A glutamate stood out on one patch of the DUF2479 domain-containing protein from Eubacteriales, carrying a negative charge on a helix beside a valine and a leucine. This protein, possibly represented here by a single domain, was the target for a nanobody of 124 residues.

Target sequence: MKINEIKALDYQTDGDLLTIPFAETSVEAVLALDSAVLTVKTDAGDPVEVLAGYALKTATVAAADPTSVTAVYTRAVDGTAAALDTISARLVESEKENKLLKAQVSAATERSDFIEDCIAEMAVQVYNDEV

Starting nanobody sequence: QVQLVESGGGLVQTGDSLRLSCAASGRTSSIELMGWFRQAPGKERELVAAISKNDVILYYADFAKGRFTISRDNAKNMLYLRMSSLKPEDTAVYYCAAGRSVEDMLRAEEYDYWGQGTQVTVSS

Predicted structure:
């Protein structure tokens, strides 16, 4: 899987702690991540989840393998964190809907005349309702 | 242009706790990395712990895990090392160091600024 654009082996939550074993990366790259919004993706690049409201606590590298970075994040325990979780879930759903809508637009490109006719009919209705 | 001054060293007994302090002054805005090194007699200088400018802990040596804590007070430009459960093998000169990049933080050569060192001696 990936988190944002960095390979991750997994992610685990335990209360307010989020632990991510990043792979094939560096401490510098992990420190540069915007942890306000972390997007979990499948290996195919499909968004699965958005993790929001986290702040990086530790980013430790093994001396034997400097490309493996284990990051530990903490999350605020107040109502702001709960609101960010709700917004993150809606963002993932919106991204899925956007991907579907792009496919629908591609299919409807060959039917542009029908869409133009619908727009013209709505414009006529707006004029006719003005008395 | 950055000056680092350690304090808090001394003679203690096995099992004691001690807090080292490092005061940073000068043009500290370019510092991305701070750390504590130690050098025992006849040994090479070694990294004890490191922390980023944003208080992200980057490293603890195996001997420090569970016993030592690195921290910062940005308002006072202070770096701390709290040492607990001290052992005779922790006897060394402890150095505060600062660098401009977190890259290669395990290497002493990547640290541009150094304090004078403070002696910590742990008796049996």
């Amino acid at each position: 899987m990936k988190i944002n654009e960095i390979k991750a082996l997994d992610y685990q939550t335990d209360g307010d702690l989020l632990t991510i074993p990043f792979a094939e990366t560096s401490v510098e790259a992990v420190l540069a991540l915007d942890s306000a919004v972390l997007t979990v993706k499948t290996d195919a690049g499909d968004p699965v989840e958005v993790l929001a409201g986290y702040a990086l606590k530790t980013a430790t590298v093994a001396a034997a393998d400097p490309t493996s970075v284990t990051a530990v994040y903490t999350r605020a325990v107040d109502g702001t964190a709960a609101a960010l979780d709700t917004i993150s879930a809606r963002l993932v759903e919106s991204e899925k809907e956007n991907k579907l809508l792009k496919a629908q637009v591609s299919a409807a490109t060959e039917r542009s005349d029908f869409i133009e006719d619908c727009i013209a009919e709505m414009a006529v209705q707006v004029y006719n309702d003005e008395v | 242009q950055v000056q680092l001054v350690e304090s808090g060293g001394g003679l203690v007994q096995t099992g004691d706790s001690l807090r080292l302090s490092c005061a940073a002054s000068g043009r500290t805005s370019s510092i991305e990395l701070m750390g504590w090194f130690r050098q025992a007699p006849g040994k090479e200088r070694e990294l004890v712990a490191a922390i980023s400018k944003n208080d992200v802990i980057l490293y603890y040596a195996d001997f420090a895990k569970g016993r030592f804590t690195i921290s910062r007070d940005n308002a006072k430009n202070m770096l701390y090392l709290r040492m607990s459960s001290l052992k005779p093998e922790d006897t060394a000169v402890y150095y505060c160091a600062a660098g401009r990049s977190v890259e290669d933080m395990l290497r002493a050569e990547e640290y541009d600024y150094w304090g004078q060192g403070t002696q910590v001696t742990v008796s049996s």

All structures and effects were computed rather than measured, with each outcome drawn from a comparison of predicted interfaces. Residues are numbered sequentially along each chain, not by an antibody scheme. Every replacement was made in the nanobody, on the best design so far, called the reference. The first reference was the starting sequence, which could not be placed on the target with confidence.

Replacing valine 56 with isoleucine and isoleucine 57 with threonine, both in the binding loop CDR2, decreased predicted affinity. The first added a carbon to a branched side chain, and the second brought in a hydroxyl group. Neither design had a reliable placement, so no contact could explain the difference.

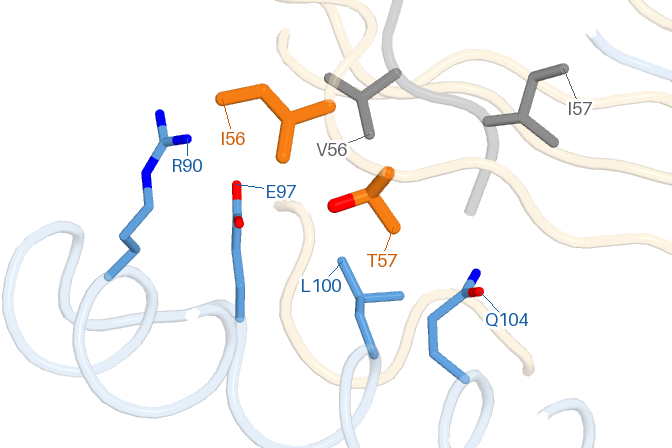
Valine 56 to isoleucine and isoleucine 57 to threonine, with the old binder laid onto the new pose near target Arg90, Glu97, Leu100 and Gln104; old side chains are gray, new ones orange and target residues blue. Each close-up shows one of several predicted models, with close polar atoms joined by dashes; the discussion ignores those that don't recur across predictions.

Valine 56 to isoleucine, paired this time with leucine 58 to proline, was disfavored by the calculation. Proline restricts the backbone and lacks the amide hydrogen that other residues donate to hydrogen bonds. With the complex still uncertain, however, the loss could not be traced to it.

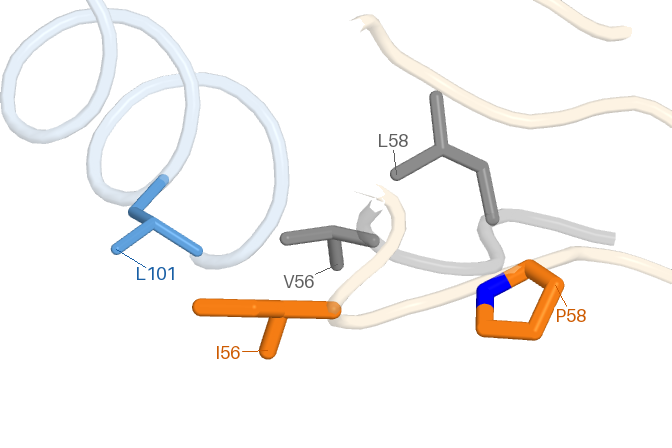
Valine 56 to isoleucine and leucine 58 to proline near target Leu101, with the old binder laid onto the new pose.

A variant combining isoleucine 57 to phenylalanine with leucine 106 to tyrosine, the latter in CDR3, was predicted to bind more weakly. Both replacements put aromatic rings where aliphatic side chains had been, and no dependable interface emerged.

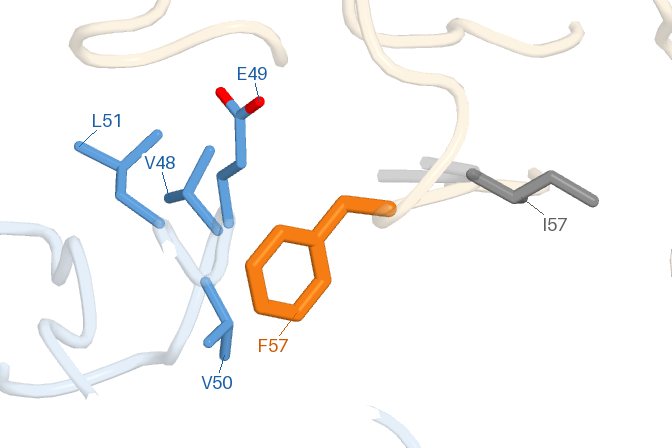
Isoleucine 57 to phenylalanine near target Val48, Glu49, Val50 and Leu51, with the old binder laid onto the new pose.

Serine 101 to arginine left predicted affinity about the same. A long, positively charged side chain took the place of a small polar one in CDR3, but the nanobody's position remained unresolved and the replacement was not kept.

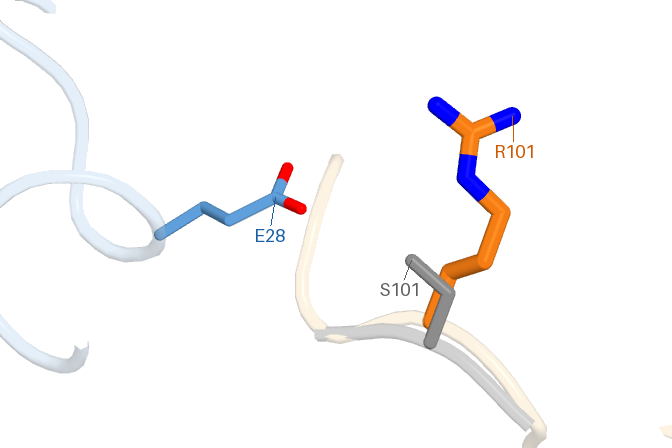
Serine 101 to arginine, shown with target Glu28.

With leucine 58 changed to aspartate, predicted affinity decreased. This put a negative charge at a hydrophobic CDR2 position. Aspartate is costly to bury without a polar partner, although the model was too uncertain to show whether that applied here.

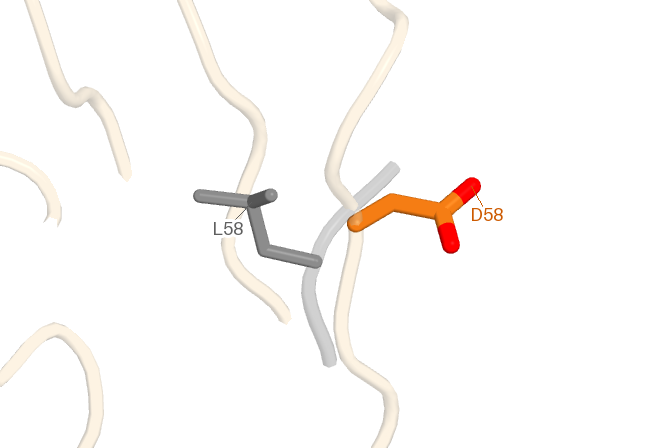
Leucine 58 to aspartate, with the old binder laid onto the new pose and no target residue near enough to draw.

Leucine 106 to proline was disfavored by the calculation. The replacement shortened the side chain and constrained the CDR3 backbone, and there were no trustworthy contacts to compare.

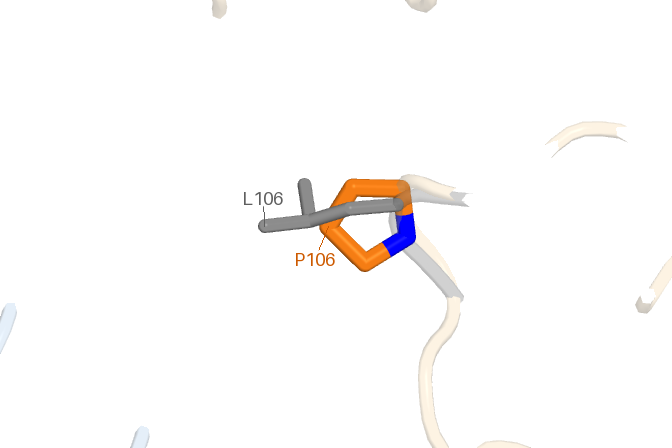
Leucine 106 to proline, with the old binder laid onto the new pose and no target residue within drawing range.

When isoleucine 57 and leucine 58 both became valine, the nanobody was predicted to bind more weakly. Each position stayed hydrophobic while losing a carbon. The binding mode was still undefined, and the two effects could not be separated.

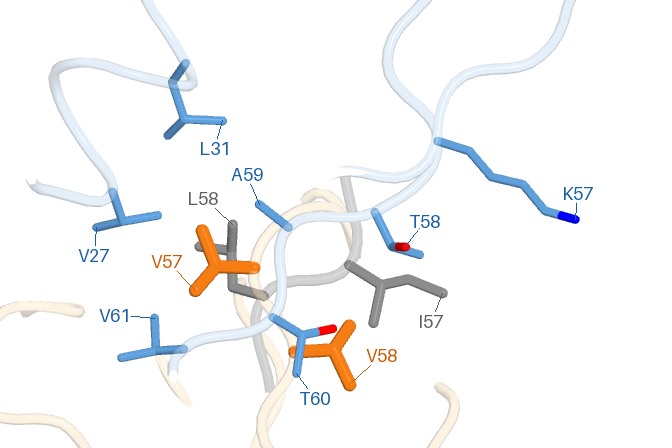
Isoleucine 57 to valine and leucine 58 to valine, shown with target Val27, Leu31 and Lys57 through Val61.

Leucine 58 to isoleucine, together with serine 101 to asparagine, lowered predicted affinity. One moved a side-chain branch closer to the backbone, and the other exchanged a hydroxyl for a larger amide. The structures offered no reliable explanation.

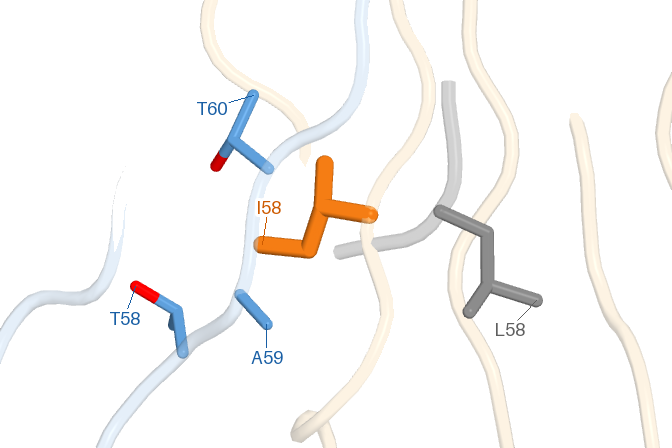
Leucine 58 to isoleucine near target Thr58, Ala59 and Thr60, with the old binder laid onto the new pose.

The pairing of valine 56 to leucine with valine 102 to methionine was disfavored by the calculation. Longer hydrophobic side chains in CDR2 and CDR3 did not settle the nanobody on any site.

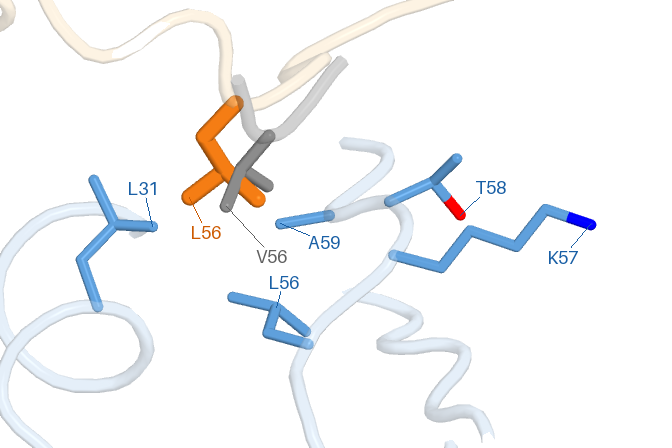
Valine 56 to leucine, shown with target Leu31 and Leu56 through Ala59.

Isoleucine 57 to tyrosine, made alone, gave weaker predicted binding. The decrease therefore belonged to this position. It suggested that a large ring was unwelcome there, though no credible contacts were available to show why.

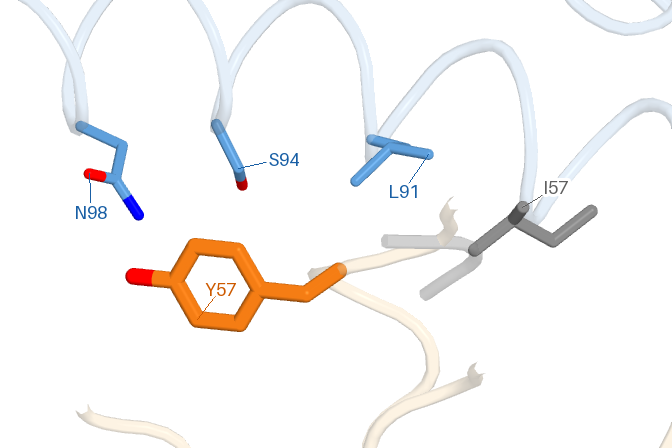
Isoleucine 57 to tyrosine near target Leu91, Ser94 and Asn98, with the old binder laid onto the new pose.

Combining isoleucine 57 to threonine with serine 101 to tyrosine decreased predicted affinity. CDR2 became more polar and CDR3 gained a ring, but the placement stayed doubtful. The starting sequence remained the reference.

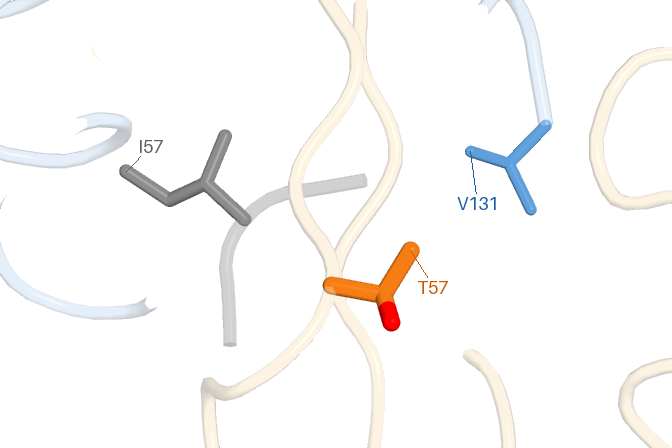
Isoleucine 57 to threonine near target Val131, with the old binder laid onto the new pose.

Leucine 58 to phenylalanine, made with tyrosine 59 to isoleucine, was predicted to bind more tightly. A well-defined complex now appeared. The nanobody's Phe58 lay against target Thr58 and Thr60, while its backbone formed hydrogen bonds with the backbone of target Ala59 and Val61. Beside it, the nanobody's Ile59 rested on target Ala63.

This pattern suggested that CDR2 ran along the edge of a target strand, as in a β-sheet. Neighboring side chains in a strand point to opposite faces, so the ring could cover the threonines' methyl groups while the isoleucine met a different nonpolar surface. Neither replacement could take sole credit, and both entered the new reference.

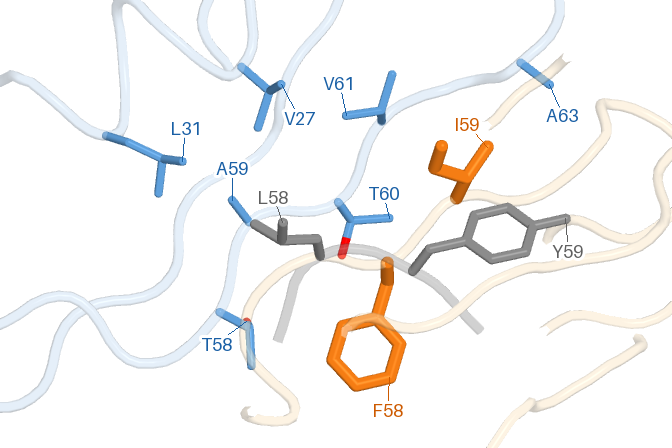
Leucine 58 to phenylalanine and tyrosine 59 to isoleucine, shown with target Val27, Leu31, Thr58 through Val61, and Ala63.

Isoleucine 57 to tryptophan caused a large decrease in predicted affinity. In the reference, the nanobody's Ile57 nestled against Val27 and Leu31 of the target helix, whereas the variant could no longer be positioned reliably. The indole was probably too bulky for that space, a reading consistent with the earlier phenylalanine and tyrosine variants. The isoleucine stayed.

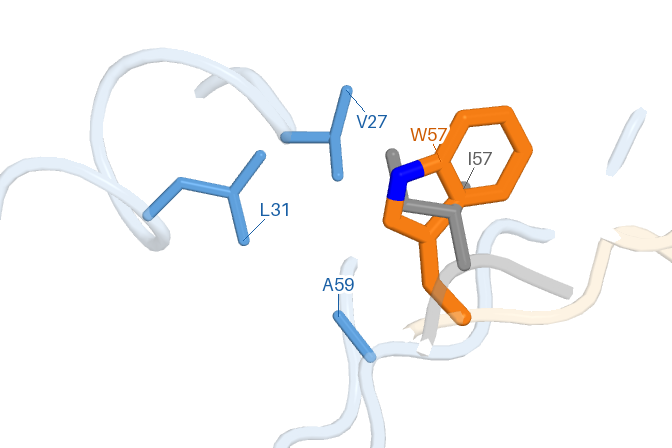
Isoleucine 57 to tryptophan, with the variant laid onto the earlier design's pose near target Val27, Leu31 and Ala59.

Changing phenylalanine 58 to isoleucine weakened predicted binding. The isoleucine still touched target Thr58 and Thr60 and kept the backbone hydrogen bonds to target Ala59 and Val61, so the identity of the partners did not explain the loss. A broad, flat ring may have covered the threonines better than a compact branched chain. This variant isolated a preference for phenylalanine over isoleucine, and Phe58 was retained.

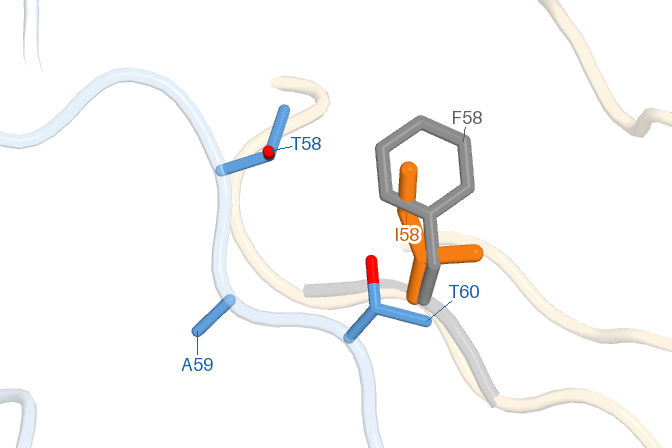
Phenylalanine 58 to isoleucine, shown with target Thr58, Ala59 and Thr60.

Isoleucine 57 to valine, combined with leucine 106 to tryptophan, was strongly favored by the calculation. The valine kept the contacts with target Val27 and Leu31 using a smaller side chain. Leucine 106 had touched target Ala63 and Pro66, while the tryptophan lay against Pro66 alone. Elsewhere, the nanobody's Glu103 came into contact with target Glu28, and its Tyr60 lost backbone hydrogen bonds to target Val61 and Ala63.

Aromatic rings often pack well on proline, and the valine may have eased the fit against the helix, but the gain could not be divided between them. Valine 57 had earlier appeared in a disfavored variant, so its value may have depended on its neighbors. Both replacements were carried into the reference.

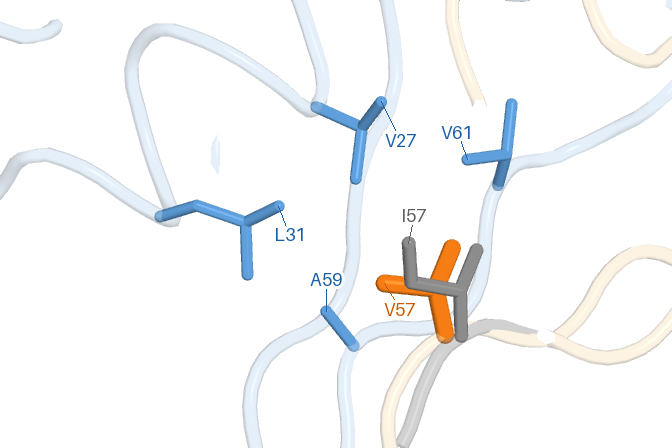
Isoleucine 57 to valine, shown with target Val27, Leu31, Ala59 and Val61.

A variant carrying isoleucine 59 to leucine and tryptophan 106 to methionine was predicted to bind much more weakly. The leucine kept the isoleucine's contacts with target Val61 and Ala63 and also reached Ala62. The methionine only grazed target Ala63 and Pro66, where the tryptophan had packed against the proline. The backbone hydrogen bonds from the nanobody's Tyr60 returned without rescuing the variant. Loss of the indole was a plausible cause, although the leucine may have contributed, and neither replacement was kept.

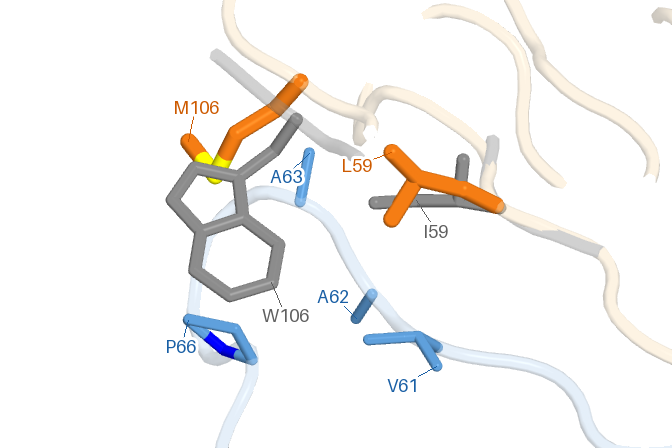
Isoleucine 59 to leucine and tryptophan 106 to methionine, shown with target Val61, Ala62, Ala63 and Pro66.

On changing glutamate 103 to histidine, predicted affinity increased. The nanobody's glutamate had pressed against target Glu28, bringing two negative charges close together. Histidine formed a hydrogen bond with that same residue. The gain probably reflected both relief of the repulsion and the new bond, since an imidazole can donate a hydrogen to a carboxylate. This variant became the reference.

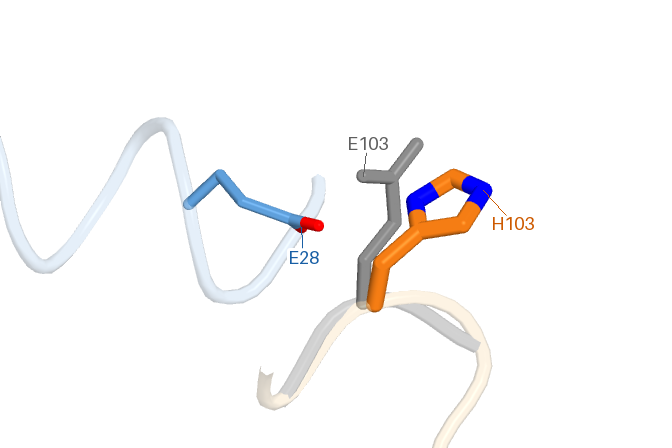
Glutamate 103 to histidine, shown with target Glu28.

Valine 102 to tryptophan, with tryptophan 106 to isoleucine, was disfavored by the calculation. The valine had touched only target Val27, and the larger ring extended to Glu28 and Leu31 as well. At position 106, contact with target Val61 and Pro66 gave way to contact with Ala63 and Pro66, and the nanobody's Tyr60 again recovered its backbone hydrogen bonds. Broader contact with the helix was thus not enough. As with the methionine variant, the decrease accompanied removal of Trp106, but crowding at position 102 could not be excluded.

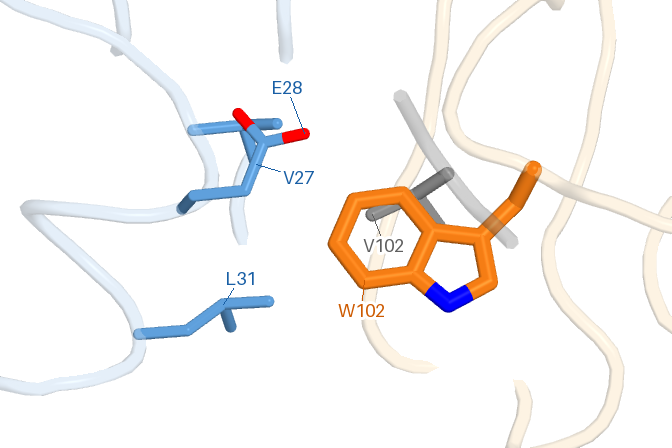
Valine 102 to tryptophan, shown with target Val27, Glu28 and Leu31.

The best design overall was the His103 variant, which also carried Val57, Phe58, Ile59 and Trp106. It had a confidently modelled interface and was predicted to bind far more tightly than the starting nanobody.

Final nanobody sequence: QVQLVESGGGLVQTGDSLRLSCAASGRTSSIELMGWFRQAPGKERELVAAISKNDVVFIYADFAKGRFTISRDNAKNMLYLRMSSLKPEDTAVYYCAAGRSVHDMWRAEEYDYWGQGTQVTVSS

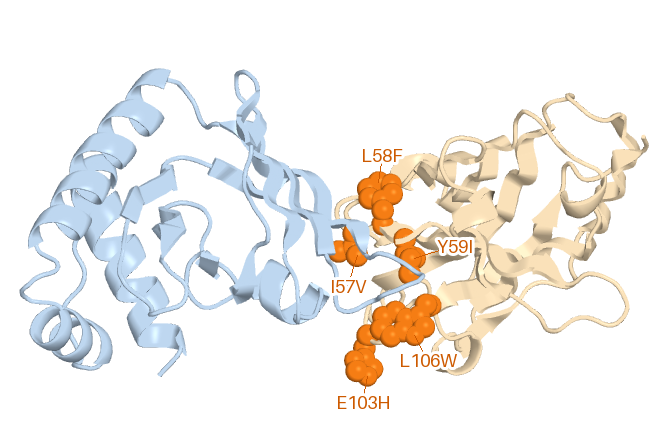
The whole final complex, with the target pale blue, the nanobody pale orange and side chains that differ from the start as orange spheres.

For this target, the predictions favored a binder that paired its backbone with a strand and placed well-fitted hydrophobic side chains around it. The nanobody's Val56 and Phe58 supplied the backbone hydrogen bonds, both to target Ala59 and the latter also to Val61. Val56 packed against target Leu56 and Thr58, and position 58 did best with an aromatic ring over target Thr58 and Thr60. Small branched side chains served at nanobody positions 57 and 102, the former against target Val27 and Leu31 and the latter against Val27. Isoleucine at position 59 covered target Val61 and Ala63. Position 103 was best filled by a hydrogen-bonding partner for target Glu28, and the best designs had tryptophan at position 106 against target Pro66, although its effect was never isolated.

The calculations argued against large rings at nanobody position 57, aspartate or isoleucine at 58, a negative charge facing target Glu28, and combinations that gave up Trp106. Extra contacts or backbone hydrogen bonds were not favored when they came at the expense of that packing.